A minibinder for an SprT-like domain-containing protein from Nitrobacteraceae

Target sequence: MATTSKVNRRRARASLDRTKQKHRRVKSRPRIDPIPQSYGPLRHACVRFNNQLFGGKLPPCLVTLQRKRCALGYFAGRRFKSSDGTVVTDEIALNPACFAARGAKRVLSTLAHELVHQWQHHYGKPSRSGYHNSEWAAKMAEIGLIPSHTGRPGGKKTGQRMTHFIKPAGRFDRIADAMIAKGFRLAYVERTTKTQRKVALKKRQSKTRYQCPHCQQNAWAKPAANLVCGDCHEPLVP

Starting binder, 69 residues: DELLDLLDPESEEDREKIFNAAQERLGIEEHPYVHIDEEEFEELTDEIVNYMKENDVTFSEAIEYFKNQ

Predicted starting complex, target first:
């Protein structure tokens, strides 16, 4: 029946797709599996950055997704131990609420920012209290992430709360671009962004301060509420 | 703390102090070695500062408003 030499006849069976797709067998589609889809790319990014920016010297870490106000990510040295107690590992947390708005390259830059803290924890001299010191700042600049408390040129290079900007065509920038060109992506983002949530809440939840003119007691209520101070028996005024 | 009511919403020097006090009073967790969300930092600080200015209220009074949001 089928000859092995008819070039590509069996390629429809071997998952190759040619011109005879009427005979092609339907293969099961890969199942959606969000865990490896989310964490596989992040693991690969950690390995790539470790090799290309840190000489392969960083230990493995646990990457966590942590929704925290005012934080894009953080580093916690020796946060976890194995259930048998024999291994201790670091945490690098990324805030997934920011993924959609920031996009893949900026999220990768947060990952690299925290990897510099991991590097400092193991090989450098971190400050107590989680301060971003001059050693951290120098390593950031070396890998192509420019420290700035505002995320823009001209900001402070050290501090308790720090961000950075990406040096154009620097080491990080080129590595991140190569990863994205090879298919790195954030597989999942939150369905409703922080901005969209805030806009919807402001439309539904508007409160005005009302104050008693005698005792100056405050209350917050919707606009045009009729409120009376229980102590003074005076209308509260906006 | 009564010293917090001396914070000046018109002062650029006081912006970081306003954020620090708001972080504490609103229960926003401080993280070691944080990559700060500078947009959210600036937005929260601006909301508090603008509320203080627009309503001619102290920091403590503004915080009461934001706790009830």
């Amino acid at each position: 029946m089928a000859t092995t030499s008819k070039v590509n006849r069996r390629r429809a069976r071997a998952s190759l797709d040619r011109t005879k797709q009427k005979h092609r067998r339907v293969k099961s589609r890969p199942r959606i599996d969000p865990i490896p889809q989310s964490y596989g790319p992040l693991r690969h990014a950690c390995v790539r950055f470790n090799n290309q920016l840190f000489g392969g010297k960083l230990p493995p870490c646990l990457v966590t997704l942590q929704r925290k106000r005012c934080a894009l990510g953080y580093f916690a040295g020796r946060r976890f131990k194995s259930s048998d107690g024999t291994v201790v590992t670091d945490e690098i947390a990324l805030n997934p609420a920011c993924f959609a708005a920031r996009g893949a390259k900026r999220v990768l830059s947060t990952l690299a920012h925290e990897l510099v803290h991991q590097w400092q924890h193991h090989y450098g001299k971190p400050s107590r209290s989680g301060y971003h010191n001059s050693e951290w700042a120098a390593k950031m600049a070396e890998i192509g992430l420019i420290p700035s408390h505002t995320g823009r040129p001209g900001g402070k290079k050290t501090g308790q709360r720090m961000t950075h900007f990406i040096k154009p065509a620097g080491r990080f920038d080129r590595i991140a671009d190569a990863m994205i060109a090879k298919g790195f992506r954030l597989a999942y983002v939150e369905r409703t962004t922080k901005t969209q949530r805030k806009v919807a809440l402001k439309k539904r939840q508007s409160k005005t301060r009302y104050q008693c003119p005698h005792c100056q007691q405050n209350a917050w209520a919707k606009p045009a509420a009729n409120l009376v101070c229980g102590d003074c028996h005076e209308p509260l005024v906006p | 703390d009564e010293l917090l009511d001396l914070l000046d919403p018109e002062s650029e020097e006081d912006r970081e102090k306003i954020f620090n006090a708001a972080q504490e009073r609103l229960g926003i967790e401080e993280h070691p070695y944080v990559h700060i969300d500078e947009e959210e930092f600036e937005e929260l600080t601006d909301e508090i500062v603008n509320y203080m200015k627009e309503n001619d209220v102290t920091f403590s009074e503004a915080i009461e408003y934001f706790k009830n949001q």

The site on this SprT-like protein included a strand running from L72 to F75, the preceding loop from K68 to A71, a helix bearing T110, H113, E114 and H117, and a loop carrying R161. The binder laid its own short strand, V34 to I36, against the target's, with helices on either side. All structures and effects on binding described here were computed, not measured.

Candidate 1. E40->A removed a binder carboxylate that formed salt bridges with target R69 and K194 and a hydrogen bond to the C70 backbone. After this mutation, the binder was predicted to hold the target far more loosely than the starting design did. No reliable pose emerged, plausibly because alanine could supply none of those polar links.

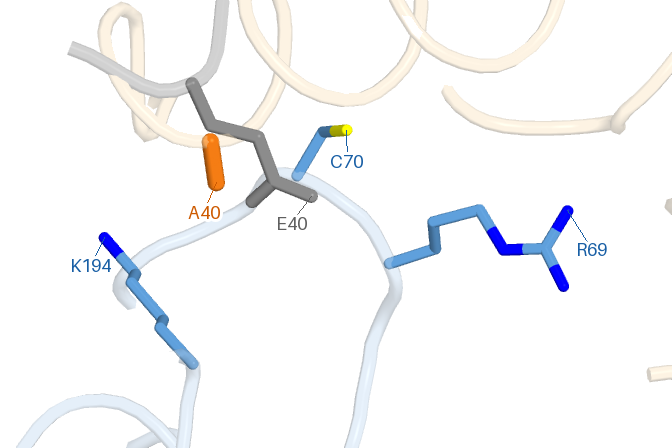
E40->A is shown near target R69, C70 and K194, with the old side chain gray, the new one orange and target residues blue. The close-ups each come from a single predicted structure, whose polar contacts are dashed; a bond that most other predictions lack is treated as absent in the text.

Candidate 2. Y65->M replaced a ring on the binder's fourth helix that rested against target W220. The thing to know about this mutation is that it greatly weakened the predicted interaction. The binder could not be placed with confidence; flexible methionine may have been a poor substitute for a flat aromatic surface.

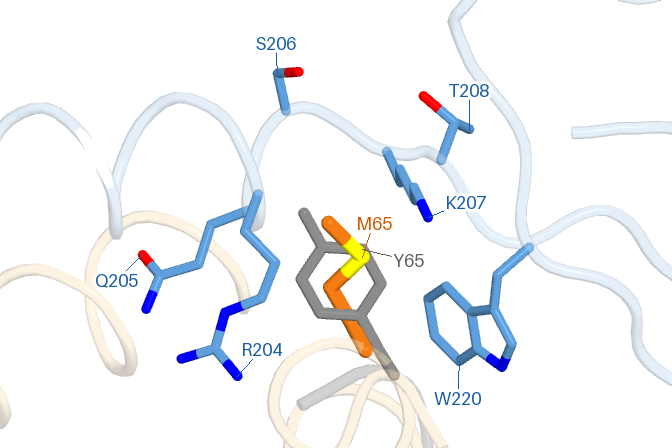
Y65->M is shown with target W220 and R204 to T208.

Candidate 3. I28->Y and H35->L were made together. Binder I28 had touched target R69, while H35 paired its backbone with L72 and G73 and hydrogen-bonded to T110 and T163. With these mutations, predicted binding was essentially undisturbed, and neither was kept. The pose shifted, Y28 met target R161, and L35 preserved the strand pairing without histidine's bonds to the threonines.

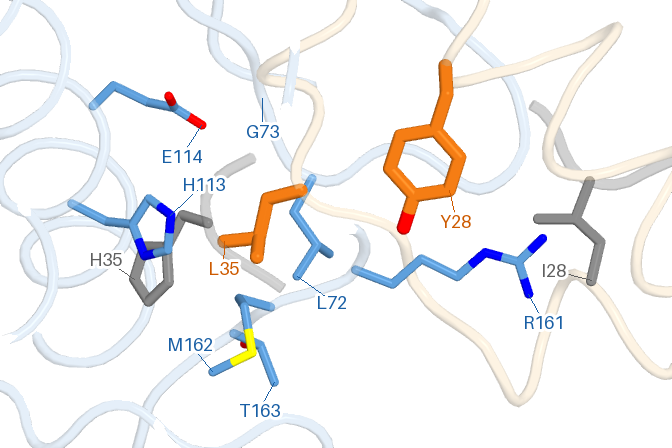
H35->L and I28->Y are shown with target L72, G73, H113, R161 and T163.

Candidate 4. G27->L added a side chain to the binder's second helix, where glycine had made no lasting target contact. After this mutation, the binder was predicted to grip more tightly, and it became the working design. In a shifted pose, L27 lay against target K68 and C70, and binder E30 replaced E29 as the partner of K68. Leucine probably buried more nonpolar surface and may have steadied the helix.

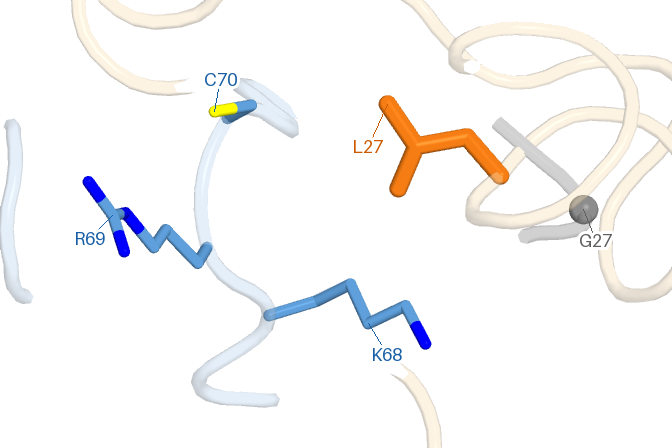
G27->L is shown beside target K68, R69 and C70, with the old binder laid onto the new pose.

Candidate 5. Q23->W and E40->D altered binder residues that touched target R161 and C70, respectively. Due to the pair, the predicted interaction was undermined. W23 reached target Q160 as well as R161, while D40 exchanged the hydrogen bond to the C70 backbone for salt bridges with K194 and K198. This comparison alone could not assign the loss to either mutation.

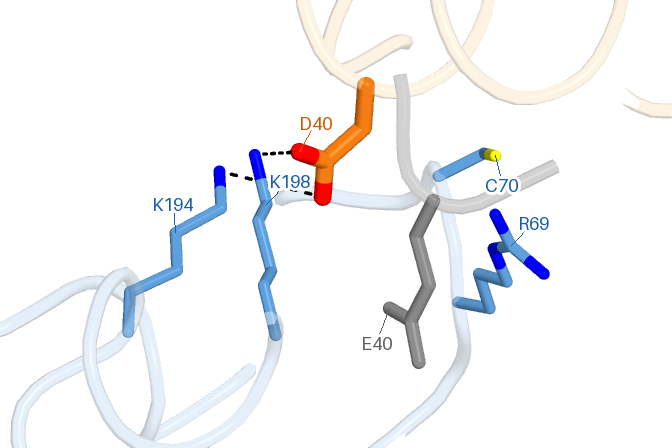
E40->D is shown among target R69, C70, K194 and K198.

Candidate 6. E38->S shortened a residue on the binder's third helix that only grazed target H149 and R161. Afterwards, the modelled hold was far looser than the working design's. S38 still brushed H149, and binder H35 lost its hydrogen bond to target T110. These small changes hardly explained the loss, though serine's low helix propensity may have contributed.

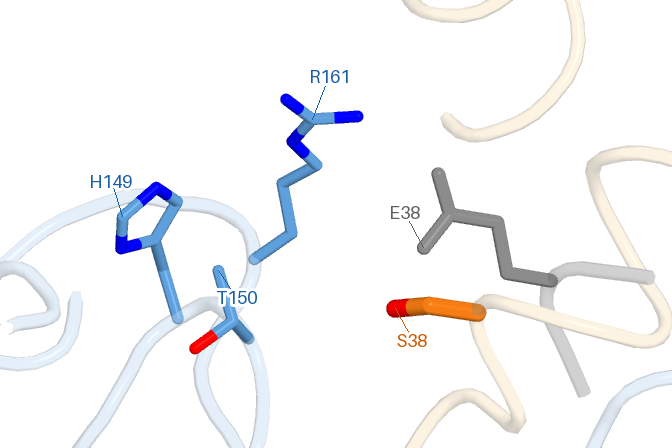
E38->S is shown near target H149, T150 and R161.

Candidate 7. Y33->P changed a binder loop residue that nestled against target F75, H117 and G130 and shared a backbone hydrogen bond with F75. Its chief consequence was a severe weakening of predicted binding. No dependable pose remained. Proline lacks an amide hydrogen and restricts the backbone, so it may have distorted the approach to the binder's strand.

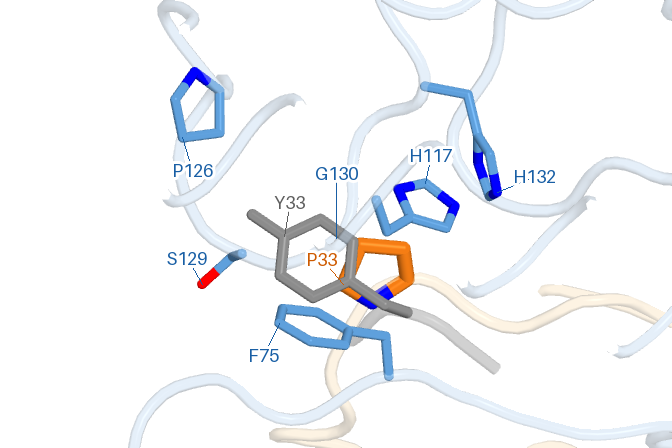
Y33->P is shown with target F75, H117, P126 and G130.

Candidate 8. Y33->E put an acid in place of the same binder ring, beside target F75, H117 and G130. Owing to this mutation, the computed interaction was weakened. E33 kept the backbone bond and touched F75 and H117, but no longer G130. Partly burying a charge there was probably costly.

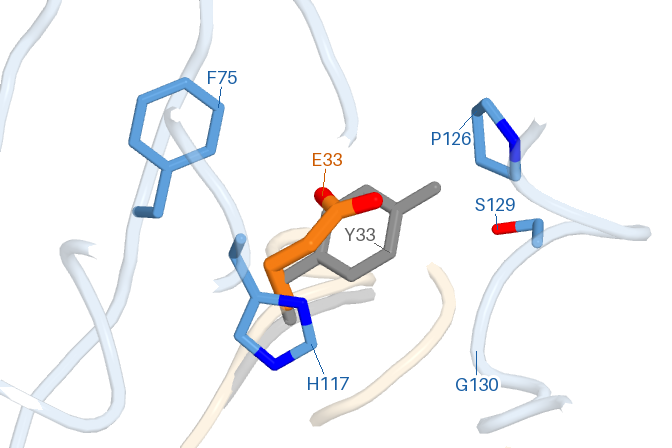
Y33->E is shown beside target F75, H117 and G130.

Candidate 9. Q23->W, now alone, enlarged the binder residue lying against target R161. After this mutation, the binder was predicted to hold on far more loosely than the working design. W23 still touched R161 and new polar links appeared elsewhere, so the contacts did not explain the loss. The milder decline in candidate 5 suggested that E40->D had partly offset the cost of tryptophan.

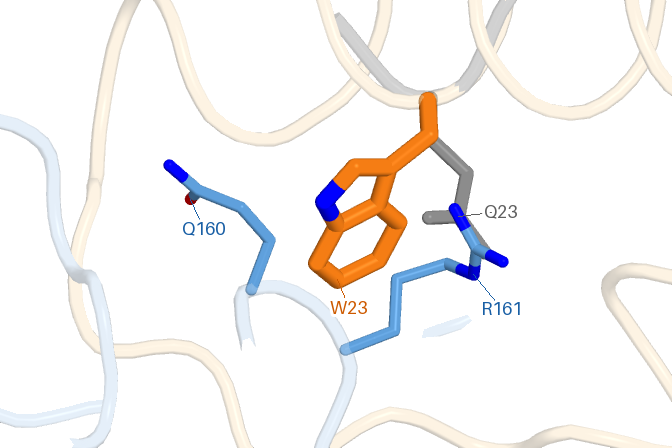
Q23->W is shown with target Q160 and R161, the old binder overlaid on the new pose.

Candidate 10. H31->Y and D37->E flanked the binder's strand. H31 had touched target Y74, while D37 met C70 and L72 and bonded backbone to backbone with C70. The main point about this pair is that it sharply reduced predicted binding. Y31 gained a hydrogen bond to target K68, but binder E30 lost its salt bridge there, and E37 kept its backbone bond while packing only against L72. Either mutation could have been responsible.

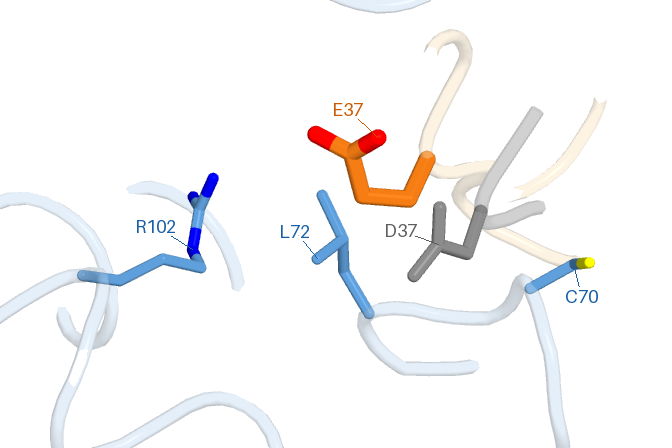
D37->E is shown near target C70, L72 and R102.

Candidate 11. D37->V made the binder residue beside target C70 and L72 nonpolar. Due to this mutation, the modelled interaction was undermined. V37 added a contact with target A71, but binder L27, Y33 and V34 lost links to C70, the F75 backbone and A71, respectively. The branched side chain may have unsettled its neighbours.

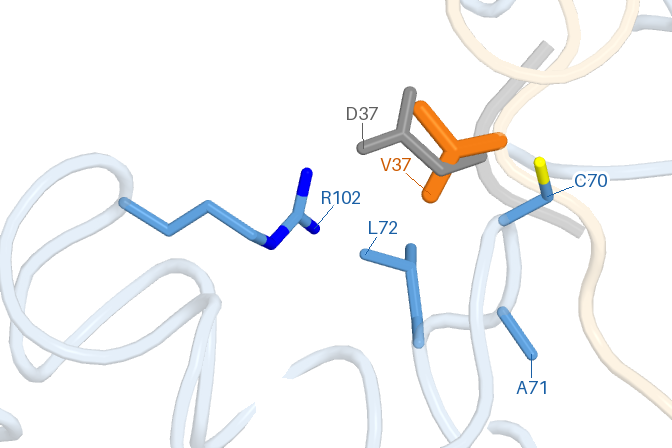
D37->V is shown with target C70, A71, L72 and R102.

Candidate 12. Q23->S trimmed the binder residue touching target R161, and H35->I replaced the histidine bonded to target T110 and T163. After both mutations, the predicted hold was tighter, and this became the working design. I35 retained the strand pairing and fitted against target L72, T110, H113 and E114. S23 scarcely reached R161, which now met binder I36 and formed a salt bridge with binder E38. Isoleucine's preference for strands or the extra room around R161 could have helped, but the effects were not separated.

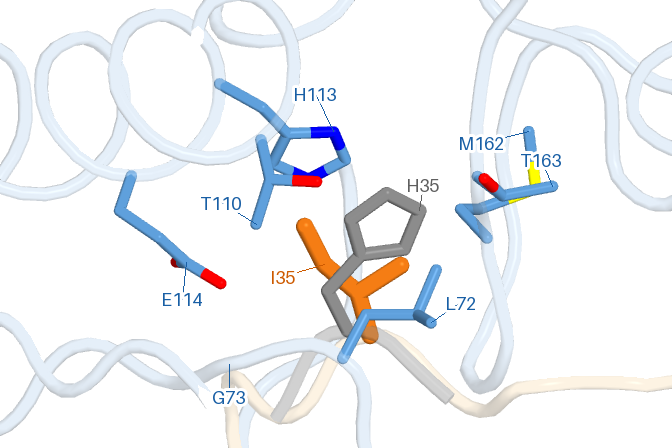
H35->I is shown among target L72, G73, T110, H113 and E114.

Candidate 13. I36->F placed a ring on the binder's strand where isoleucine leaned on target R161. The thing to note is that it weakened the predicted interaction. F36 still touched R161, and binder E40 gained a salt bridge with target R69, so the contacts offered no clear cause. A compact, branched side chain perhaps suited the strand better.

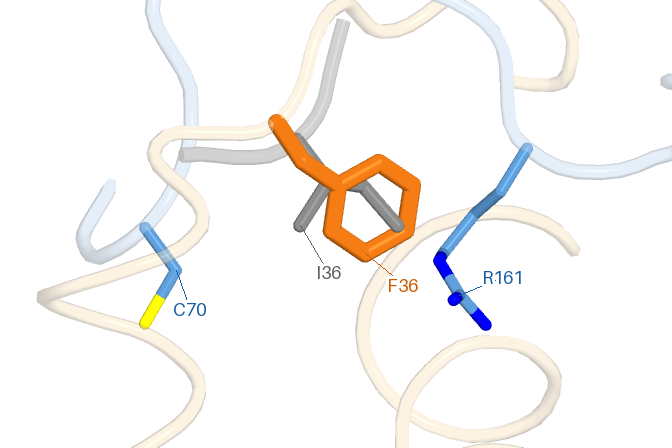
I36->F is shown with target C70 and R161.

Candidate 14. E38->Q neutralized the binder glutamate now paired with target R161. The predicted strength of the interaction was undisturbed, and the working design stood. Q38 only skimmed target H149 and R161, suggesting that the salt bridge was dispensable. Unlike serine, glutamine preserved glutamate's length and much of its helical preference.

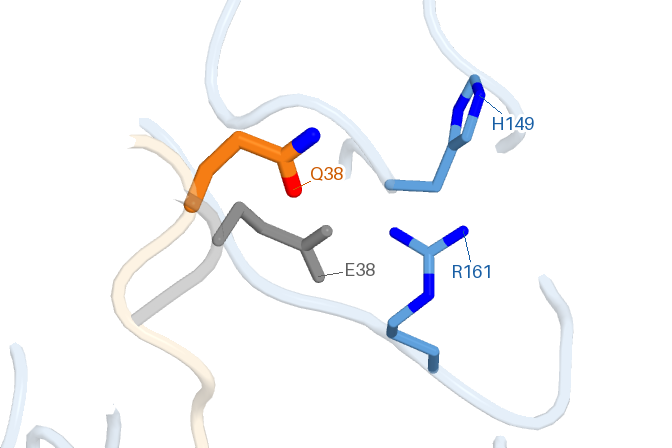
E38->Q is shown beside target H149 and R161.

Candidate 15. Y33->N exchanged the binder ring against target F75, H117 and G130 for a small amide. After this mutation, the binder was expected to hold about as tightly as the working design, which kept tyrosine. N33 touched F75 and H117, with a backbone bond to the former and a hydrogen bond to the latter. These neutral polar links may have compensated for the ring.

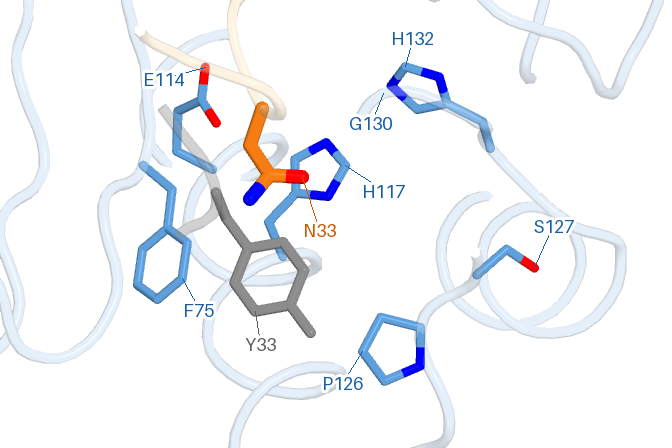
Y33->N is shown with target F75, H117, P126 and G130.

Candidate 16. F41->M replaced a ring on the binder's third helix that bore against target C70. What mattered about this mutation was that it strengthened predicted binding, and it entered the working design. M41 also touched C70, and the unchanged contacts left the gain unexplained. A flexible chain may simply have fitted the target loop more closely.

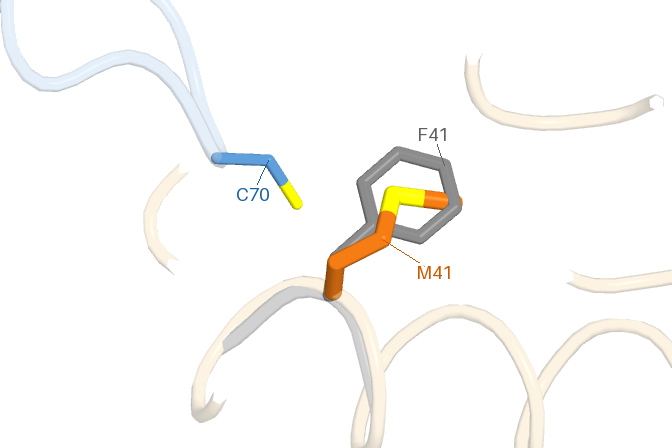
F41->M is shown at target C70, with the old binder superposed on the new pose.

Candidate 17. N20->D gave a charge to the binder residue hydrogen-bonded to target R161. With this mutation, computed binding was about the same, and asparagine was retained. D20 formed a salt bridge with R161, while binder E38 switched from R161 to target R209. One acid apparently took over from another without net gain.

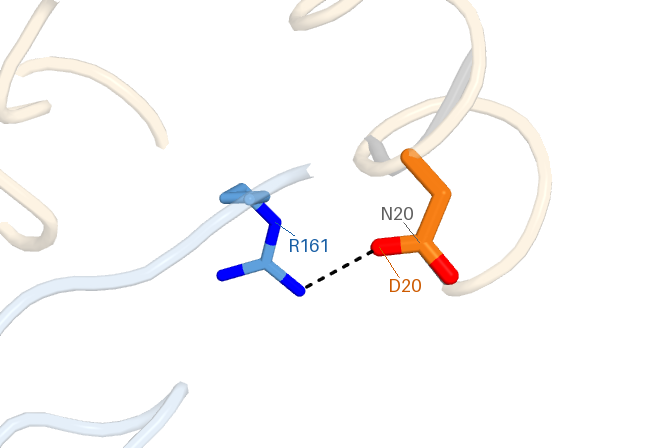
N20->D is shown at target R161, with the old binder laid onto the new pose.

The best design was candidate 16, carrying Q23->S, G27->L, H35->I and F41->M. It was predicted to bind far better than the starting design, through a confidently modelled interface.

Final sequence: DELLDLLDPESEEDREKIFNAASERLLIEEHPYVIIDEEEMEELTDEIVNYMKENDVTFSEAIEYFKNQ

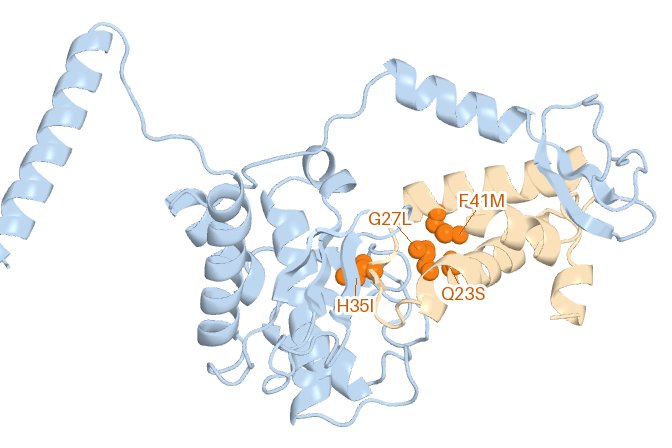
The final complex is shown with the target pale blue, the binder pale orange and the side chains that differ from the start as orange spheres.

The predictions favored a binder whose backbone paired with target L72 and G73 at position 35 and with C70 at position 37. Isoleucine suited binder positions 35 and 36, although the gain at 35 came only in company with a small serine at 23. Around target C70, they favored nonpolar, nonaromatic side chains: leucine at binder position 27 and methionine at 41.

Around this core, the predictions favored aspartate at binder position 37, an acid at 40, a long polar residue at 38, tyrosine or asparagine at 33, and tyrosine over methionine at 65. Added charge at 20 brought no predicted benefit. The substitutions to avoid were bulky aromatics facing target R161 from binder positions 23 and 36, proline or glutamate at 33, valine at 37, serine at 38 and alanine at 40.